# Mutating a minibinder against a Pseudomonas ABM domain-containing protein

The starting design is a 78-residue minibinder set against an ABM domain-containing protein from Pseudomonas.

Target sequence: MTIEAVTTVKIRAREVDSKKVEDQLAMGAAVLSRAAGCLNCLYTRRFSRSPEWILSTYWVDRASMAENMSSHQMQDFIRDIYECSLEVDFRCFVADGK

Starting binder sequence: MEIKVSSETKDGDFDVLKITIKPESKKSVDQIYAILALIIKMLEENADKNGDWELTLTITKKDGKIIIDVTIKIKKKQ

The predicted pose of the binder on its target:
């Protein structure tokens, strides 16, 4: 299998909210890891003036990624994250397979 | 609610659309995400005409206000 699509979620939050963000990321990564077409879902914390995290999800095809975007689980995840964050940056990248 | 739209025809081989939204409530954020999910489905339904694409959604909370920035980049297939 090859990777045809990637989604990333970058989160910046206050230090006092870090535990809540990490709890939401752990729950979100577990859900995303079981999504159809998900090859892998990983997150890591980046050190900066305020805490930052990057969650990356790798998809087997563009259709699987697009279907996940319109799921209630993804909508709930984005909502729950932004409510405890200062900034959420969500990105979808697809590559021309031909 | 404030909405600002701009477009740019050159970023290498990409057509670029940028949208900035300043919604009045958290409920508007959910609605904007739902619309973006539909746009992504439309892009994929037209995959024969659309090659590489990138969508960025940034939600920023600043001074008690919510700012949403959307960038859509599309490279047309030859």
């Amino acid at each position: 299998m090859t990777i045809e699509a990637v989604t990333t979620v970058k989160i910046r939050a206050r230090e006092v909210d870090s535990k809540k963000v990490e709890d939401q990321l752990a729950m979100g990564a577990a859900v995303l890891s079981r999504a159809a077409g998900c090859l892998n879902c990983l997150y890591t914390r980046r050190f900066s003036r305020s805490p930052e995290w990057i969650l990356s999800t790798y998809w087997v095809d563009r259709a699987s990624m697009a279907e996940n975007m319109s799921s209630h689980q993804m909508q709930d995840f984005i909502r729950d994250i932004y409510e405890c964050s200062l900034e959420v940056d969500f990105r979808c990248f697809v590559a021309d397979g031909k | 609610m404030e909405i600002k739209v701009s477009s740019e025809t050159k970023d290498g081989d990409f057509d670029v659309l940028k949208i900035t939204i300043k919604p009045e409530s958290k409920k508007s954020v959910d609605q904007i995400y739902a619309i973006l999910a539909l746009i992504i489905k439309m892009l994929e339904e037209n995959a024969d005409k659309n090659g590489d694409w990138e969508l960025t959604l940034t939600i920023t909370k600043k001074d008690g206000k919510i700012i949403i920035d959307v960038t859509i980049k599309i490279k047309k297939k030859q």

All structures and binding effects here are computed predictions, not experimental findings.

The binder's third strand pairs with a target strand, using backbone hydrogen bonds from Trp53, Leu55, Leu57, Ile59 and Lys61. Its first helix lies against the target's helical surface, where the binder's Tyr33 and Ile40 meet the target's Met69. The binder's Lys41 and Glu44 form salt bridges with the target's Glu67 and Arg62, respectively.

Each variant is built on and compared with the best design so far, called the reference. Mutations always refer to the binder.

## L57H

What L57H is predicted to do to binding is reduce it sharply. The binder's Leu57 lies midway along the paired strand, hydrogen-bonding through its backbone to the target's Phe90 and resting against that residue. With histidine, the model finds no reliable placement for the binder. A polar ring probably suits this hydrophobic spot poorly.

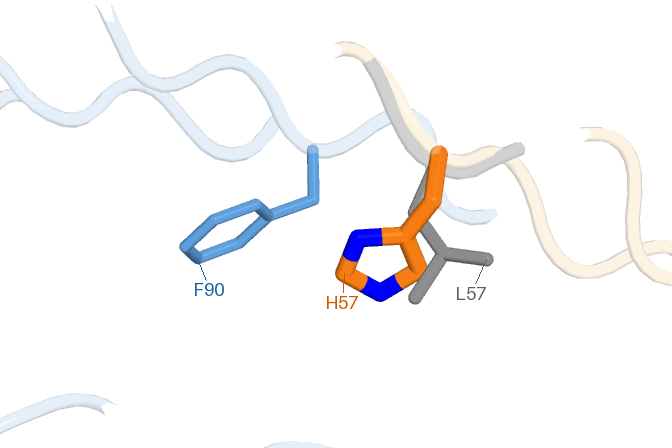
L57H beside the target's Phe90, with the old side chain gray, the new one orange and target residues blue. Here and below, any dashes link polar atoms that lie close in one sampled model; some don't hold up in repeat predictions, and the text doesn't count them.

## K41E and L55K

For K41E with L55K, the model expects binding to fall steeply. The binder loses the lysine that bridged to the target's Glu67, while Leu55, whose backbone bonds to the target's Cys92, becomes charged. No trustworthy pose emerges. Repulsion between glutamates or a partly buried lysine could be responsible, but this variant cannot separate them.

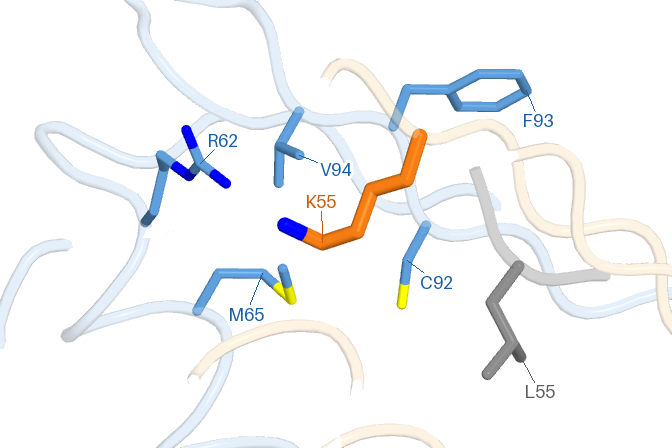
L55K, with the variant laid onto the earlier pose, near the target's Arg62, Met65 and Cys92.

## I40F and E54Q

The prediction places I40F with E54Q far below the reference. The binder's Ile40 touches the target's Ala66 and Met69, whereas phenylalanine keeps only Met69. On the strand, the binder's Gln54 meets the target's Phe93 just as glutamate did. The ring may fit poorly between the helices, though neither mutation is tested alone.

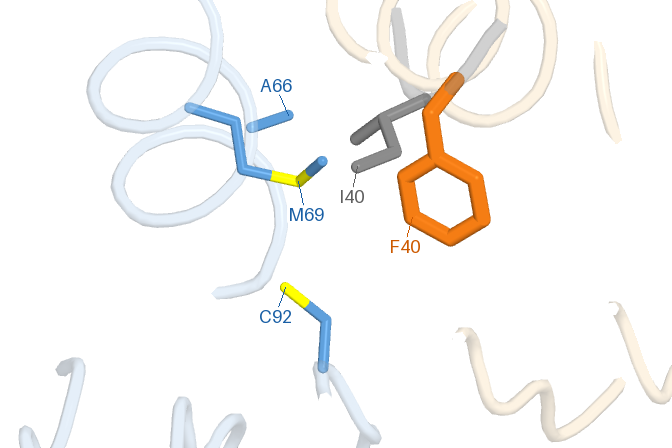
I40F with the target's Ala66, Met69 and Cys92.

## E44D

E44D is predicted to be a weaker binder than the reference. Aspartate still touches the target's Arg62 and adds Ala66, but the salt bridge to Arg62 disappears. Among neighboring binder residues, Ala47 gains contact with that arginine and Ala37 leaves the target's Ser70. The charge is unchanged, so the missing methylene probably costs the reach needed for pairing.

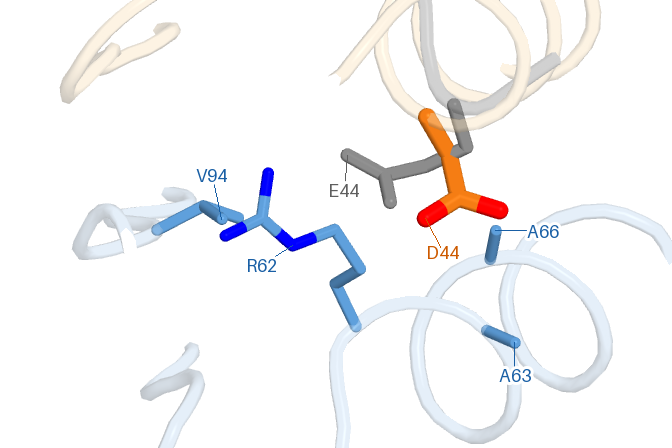
E44D with the target's Arg62, Ala63, Ala66 and Val94.

## D30A

The modelled effect of D30A is to reduce binding. The binder's Asp30, in the first helix, has a backbone hydrogen bond with the target's Gln75 and lies against Arg79. Alanine holds no lasting contact. Farther away, the binder's Asp52 trades the target's Ala95 and Asp96 for a salt bridge to Arg62, and the binder's Trp53 loses its backbone bond to the target's Val94. Asp30 may help seat the whole binder.

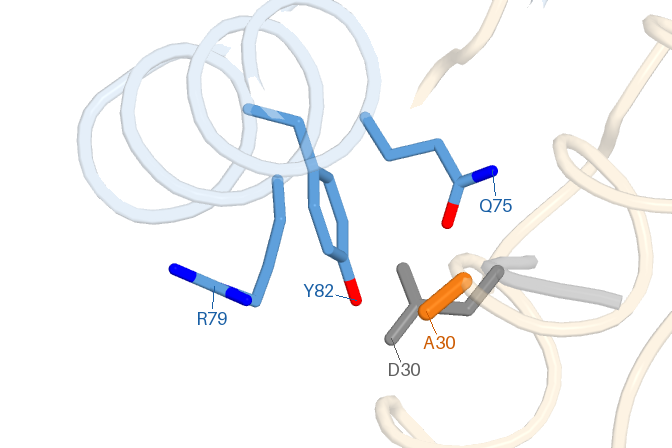
D30A with the target's Gln75, Arg79 and Tyr82.

## V29M

For V29M, the model expects a large drop in binding. The binder's Val29 sits against the target's Tyr82, but methionine finds no stable partner, and a new contact between the binder's Tyr33 and the target's Met74 does not compensate. A compact, branched side chain seems to fit here better than a long, flexible one.

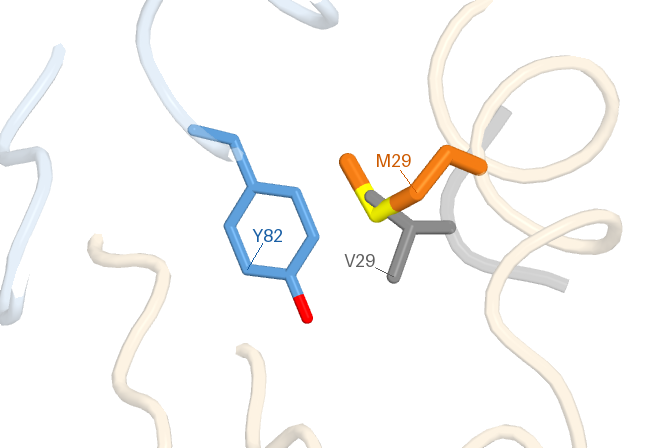
V29M beside the target's Tyr82.

## E54S and K61M

The computation puts E54S with K61M below the reference. The binder's Ser54 retains contact with the target's Phe93. The binder's Lys61 had hydrogen-bonded to the target backbone at Tyr82, Glu83, Ser85 and Leu86, whereas methionine only grazes Tyr82 and Leu86. Lysine's amino group suits the exposed carbonyls at a helix end, making its loss a plausible cause, although E54S may contribute.

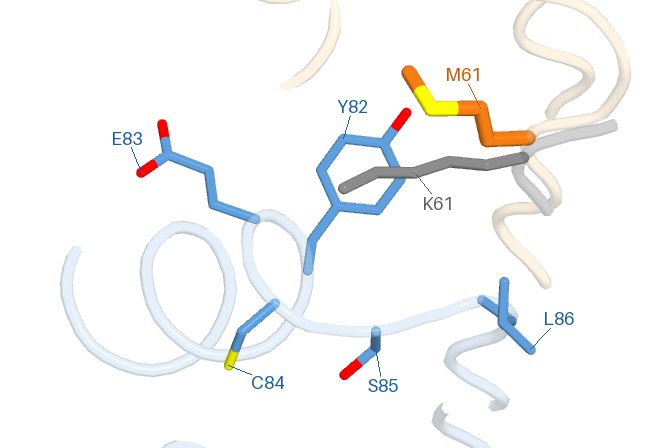
K61M with the target's Tyr82, Glu83, Cys84, Ser85 and Leu86.

## D30E

As a variant of the reference, D30E is a weaker binder in the model. Glutamate gains a salt bridge to the target's Arg79 but gives up the backbone hydrogen bond with Gln75. Alanine also lost that bond, which suggests that aspartate's particular geometry matters more than charge alone.

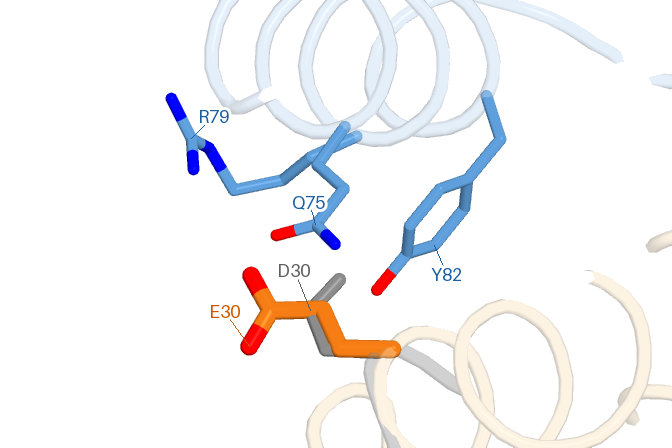
D30E with the target's Gln75, Arg79 and Tyr82.

## Y33K

Y33K is predicted to reduce binding greatly. The binder's Tyr33 nestles among the target's Met69, Gln75 and Ile78 and hydrogen-bonds to the backbone of Met69. With lysine, the model cannot settle on a pose. A flexible, charged chain probably cannot replace a flat ring in this partly hydrophobic pocket.

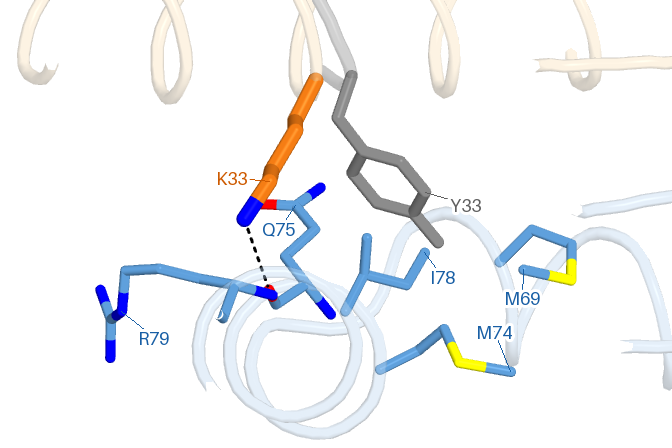
Y33K with the target's Met69, Met74, Gln75, Ile78 and Arg79.

## W53Y

For W53Y, the model expects binding to rise. The binder's Trp53 touches the target's Met65, Cys92 and Val94. Tyrosine keeps only Val94, including the backbone hydrogen bond, and the binder's Ala37 loses the target's Ser70. The smaller ring might sit more comfortably, but the contacts do not explain the gain. This variant becomes the reference.

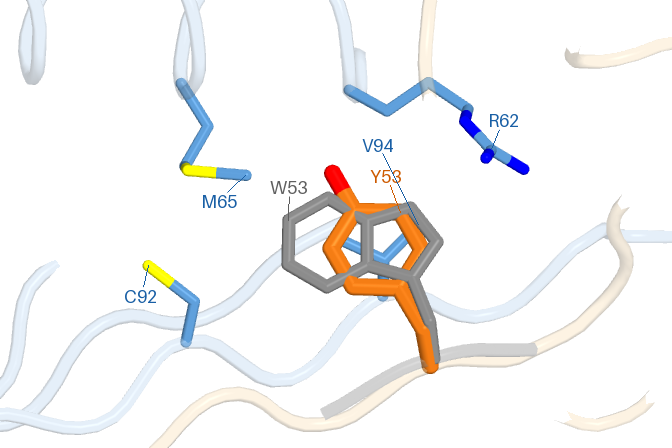
W53Y with the target's Arg62, Met65, Cys92 and Val94.

## Y33H

The prediction places Y33H about level with the reference. Histidine preserves the hydrogen bond to the target's Met69 backbone and the contacts with Met74, Gln75 and Ile78, while the binder's Leu36 takes over packing against Met69. Other contacts shift, and the binder's Asp30 and Glu54 lose salt bridges present in the current reference. Given the lysine result, a hydrogen-bonding ring seems to be what counts. The reference keeps Tyr33.

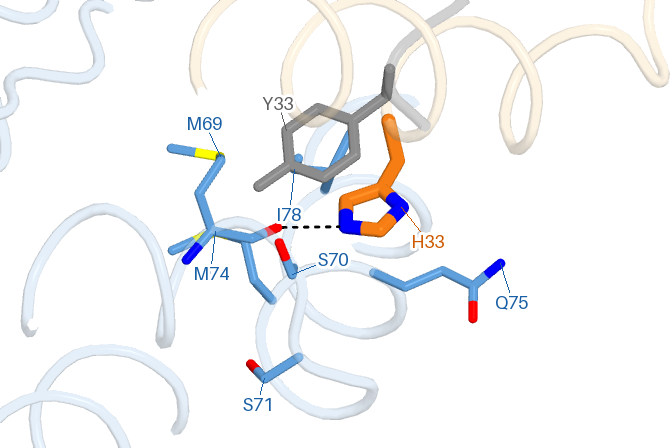
Y33H with the target's Met69, Met74, Gln75 and Ile78.

## T56D and T58K

T56D with T58K is predicted to be a stronger binder than the reference. On the paired strand, the binder's Thr56 touched the target's Arg91, while its Thr58 touched Glu87 and hydrogen-bonded to Asp89. Now Asp56 forms a salt bridge with Arg91, and Lys58 forms one with Glu87 while lying against Asp89.

Matching the target's charges appears to outweigh both the lost hydrogen bond and the closeness of the binder's Asp56 to the target's like-charged Asp89. Neither mutation can be credited separately, and both join W53Y in the new reference.

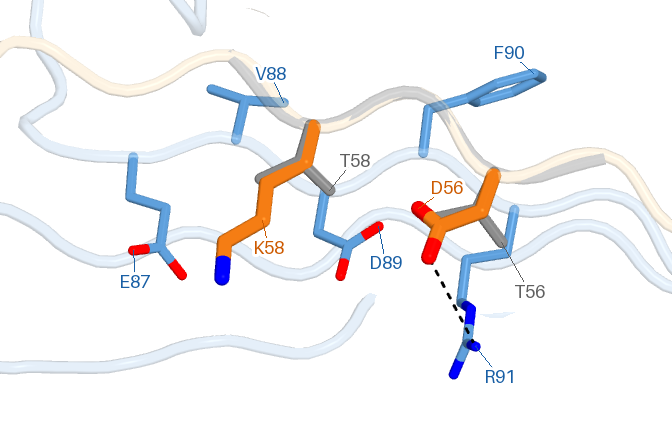
T56D and T58K with the target's Glu87, Asp89 and Arg91.

## Y33H and A37S

What Y33H with A37S does to predicted binding is cut it severely. The binder's His33 hydrogen-bonds to the target backbone at Met69 and Ser71 but no longer reaches Ile78. Its Ser37 replaces alanine's packing against Met69 with a hydrogen bond to that residue's backbone and contact with Ser70. The binder's Lys41 also loses its bridge to the target's Glu67.

Y33H alone was neutral, so suspicion falls on serine or the combination, though the reference has since changed. Added hydrogen bonds need not repay disturbed packing.

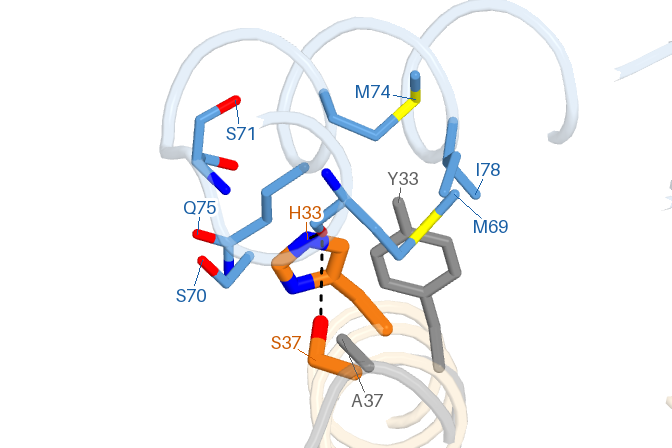
Y33H and A37S with the target's Met69, Ser70, Ser71 and Ile78.

## L57M and I66V

For L57M with I66V, the model expects binding to fall. The binder's Met57 keeps the backbone bond to the target's Phe90 but loses the packing against it. On the binder's fourth strand, Ile66 rested against the target's Tyr82, which valine scarcely reaches. The salt bridge from the binder's Lys41 also goes. Both mutations seem to loosen the hydrophobic fit, and their shares are unknown.

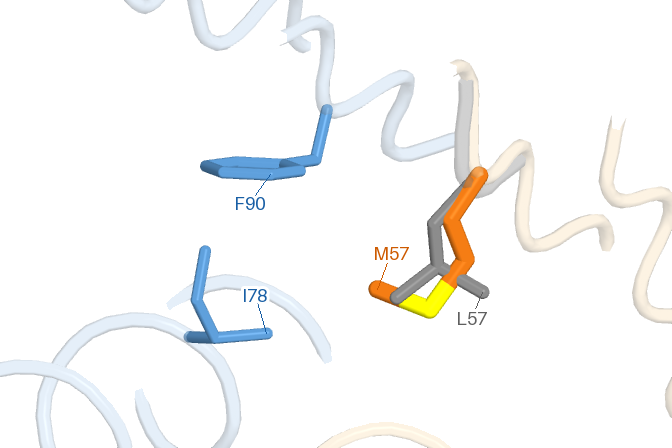
L57M with the target's Ile78 and Phe90.

## S28A and N50D

The computation ranks S28A with N50D far below the reference. The binder's helix position 28 has no persistent target contact with either side chain. Its loop residue Asn50 brushes the target's Arg62 and Asp96, and aspartate loses even that. The pose shifts: the binder's Leu57 now pairs with the target's Cys92, suggesting a slipped strand, and its Val29, Ile40 and Asp52 lose packing contacts.

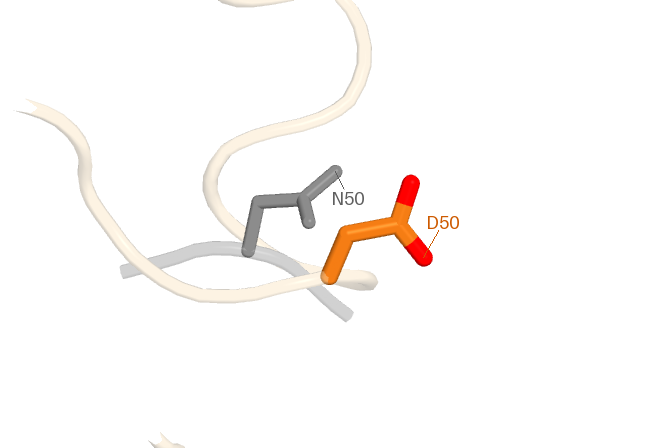
N50D, with the old binder laid onto the new pose and no target residue close enough to draw.

## N50D

N50D alone is predicted to be a much weaker binder than the reference, so the preceding drop does not require S28A. Again, aspartate makes no sustained target contact. Repulsion from the target's Asp96 or an altered loop shape is possible, but such faint contacts cannot establish the cause.

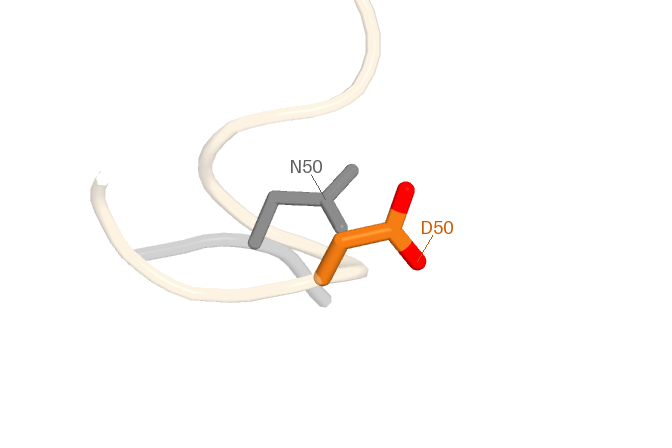
N50D alone, with the old binder laid onto the new pose and no target residue near enough to show.

## The resulting design

The overall best design carries W53Y, T56D and T58K. It is predicted to bind far better than the start, with a confidently modelled interface.

Final sequence: MEIKVSSETKDGDFDVLKITIKPESKKSVDQIYAILALIIKMLEENADKNGDYELDLKITKKDGKIIIDVTIKIKKKQ

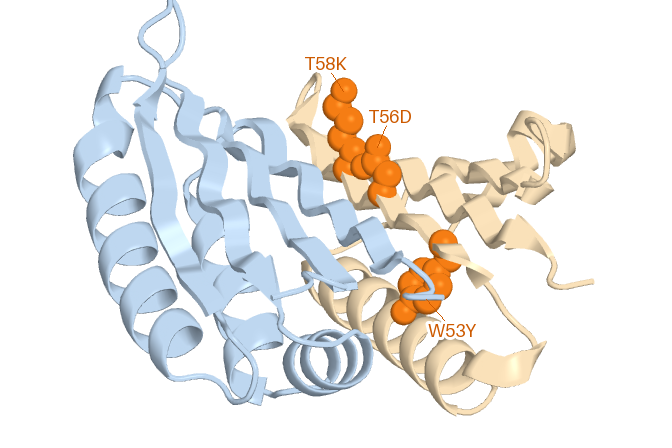
The whole final complex, with the target pale blue, the binder pale orange and the side chains that differ from the start as orange spheres.

## What this target wants

The predictions favor a binder strand paired along the target's Leu86 to Val94. On that strand, they prefer tyrosine over tryptophan at 53 and leucine at 57 against the target's Phe90. Asp56 and Lys58 together complement the target's Arg91 and Glu87. The binder's Leu55, Lys61 and Ile66 seem worth retaining, although each was changed only alongside another residue.

On the binder's helix, the predictions favor compact Val29 against the target's Tyr82, Asp30 by its Gln75, and a hydrogen-bonding ring at 33 by its Met69. Glu44 supplies the reach to pair with the target's Arg62. Paired mutations give more tentative support to the binder's Ala37, Ile40 and Lys41.

The predictions argue against polar or charged replacements at the binder's hydrophobic contacts, changing the length of its acidic residues at 30 and 44, and aspartate at loop position 50, even though that position lies at the fringe of the interface.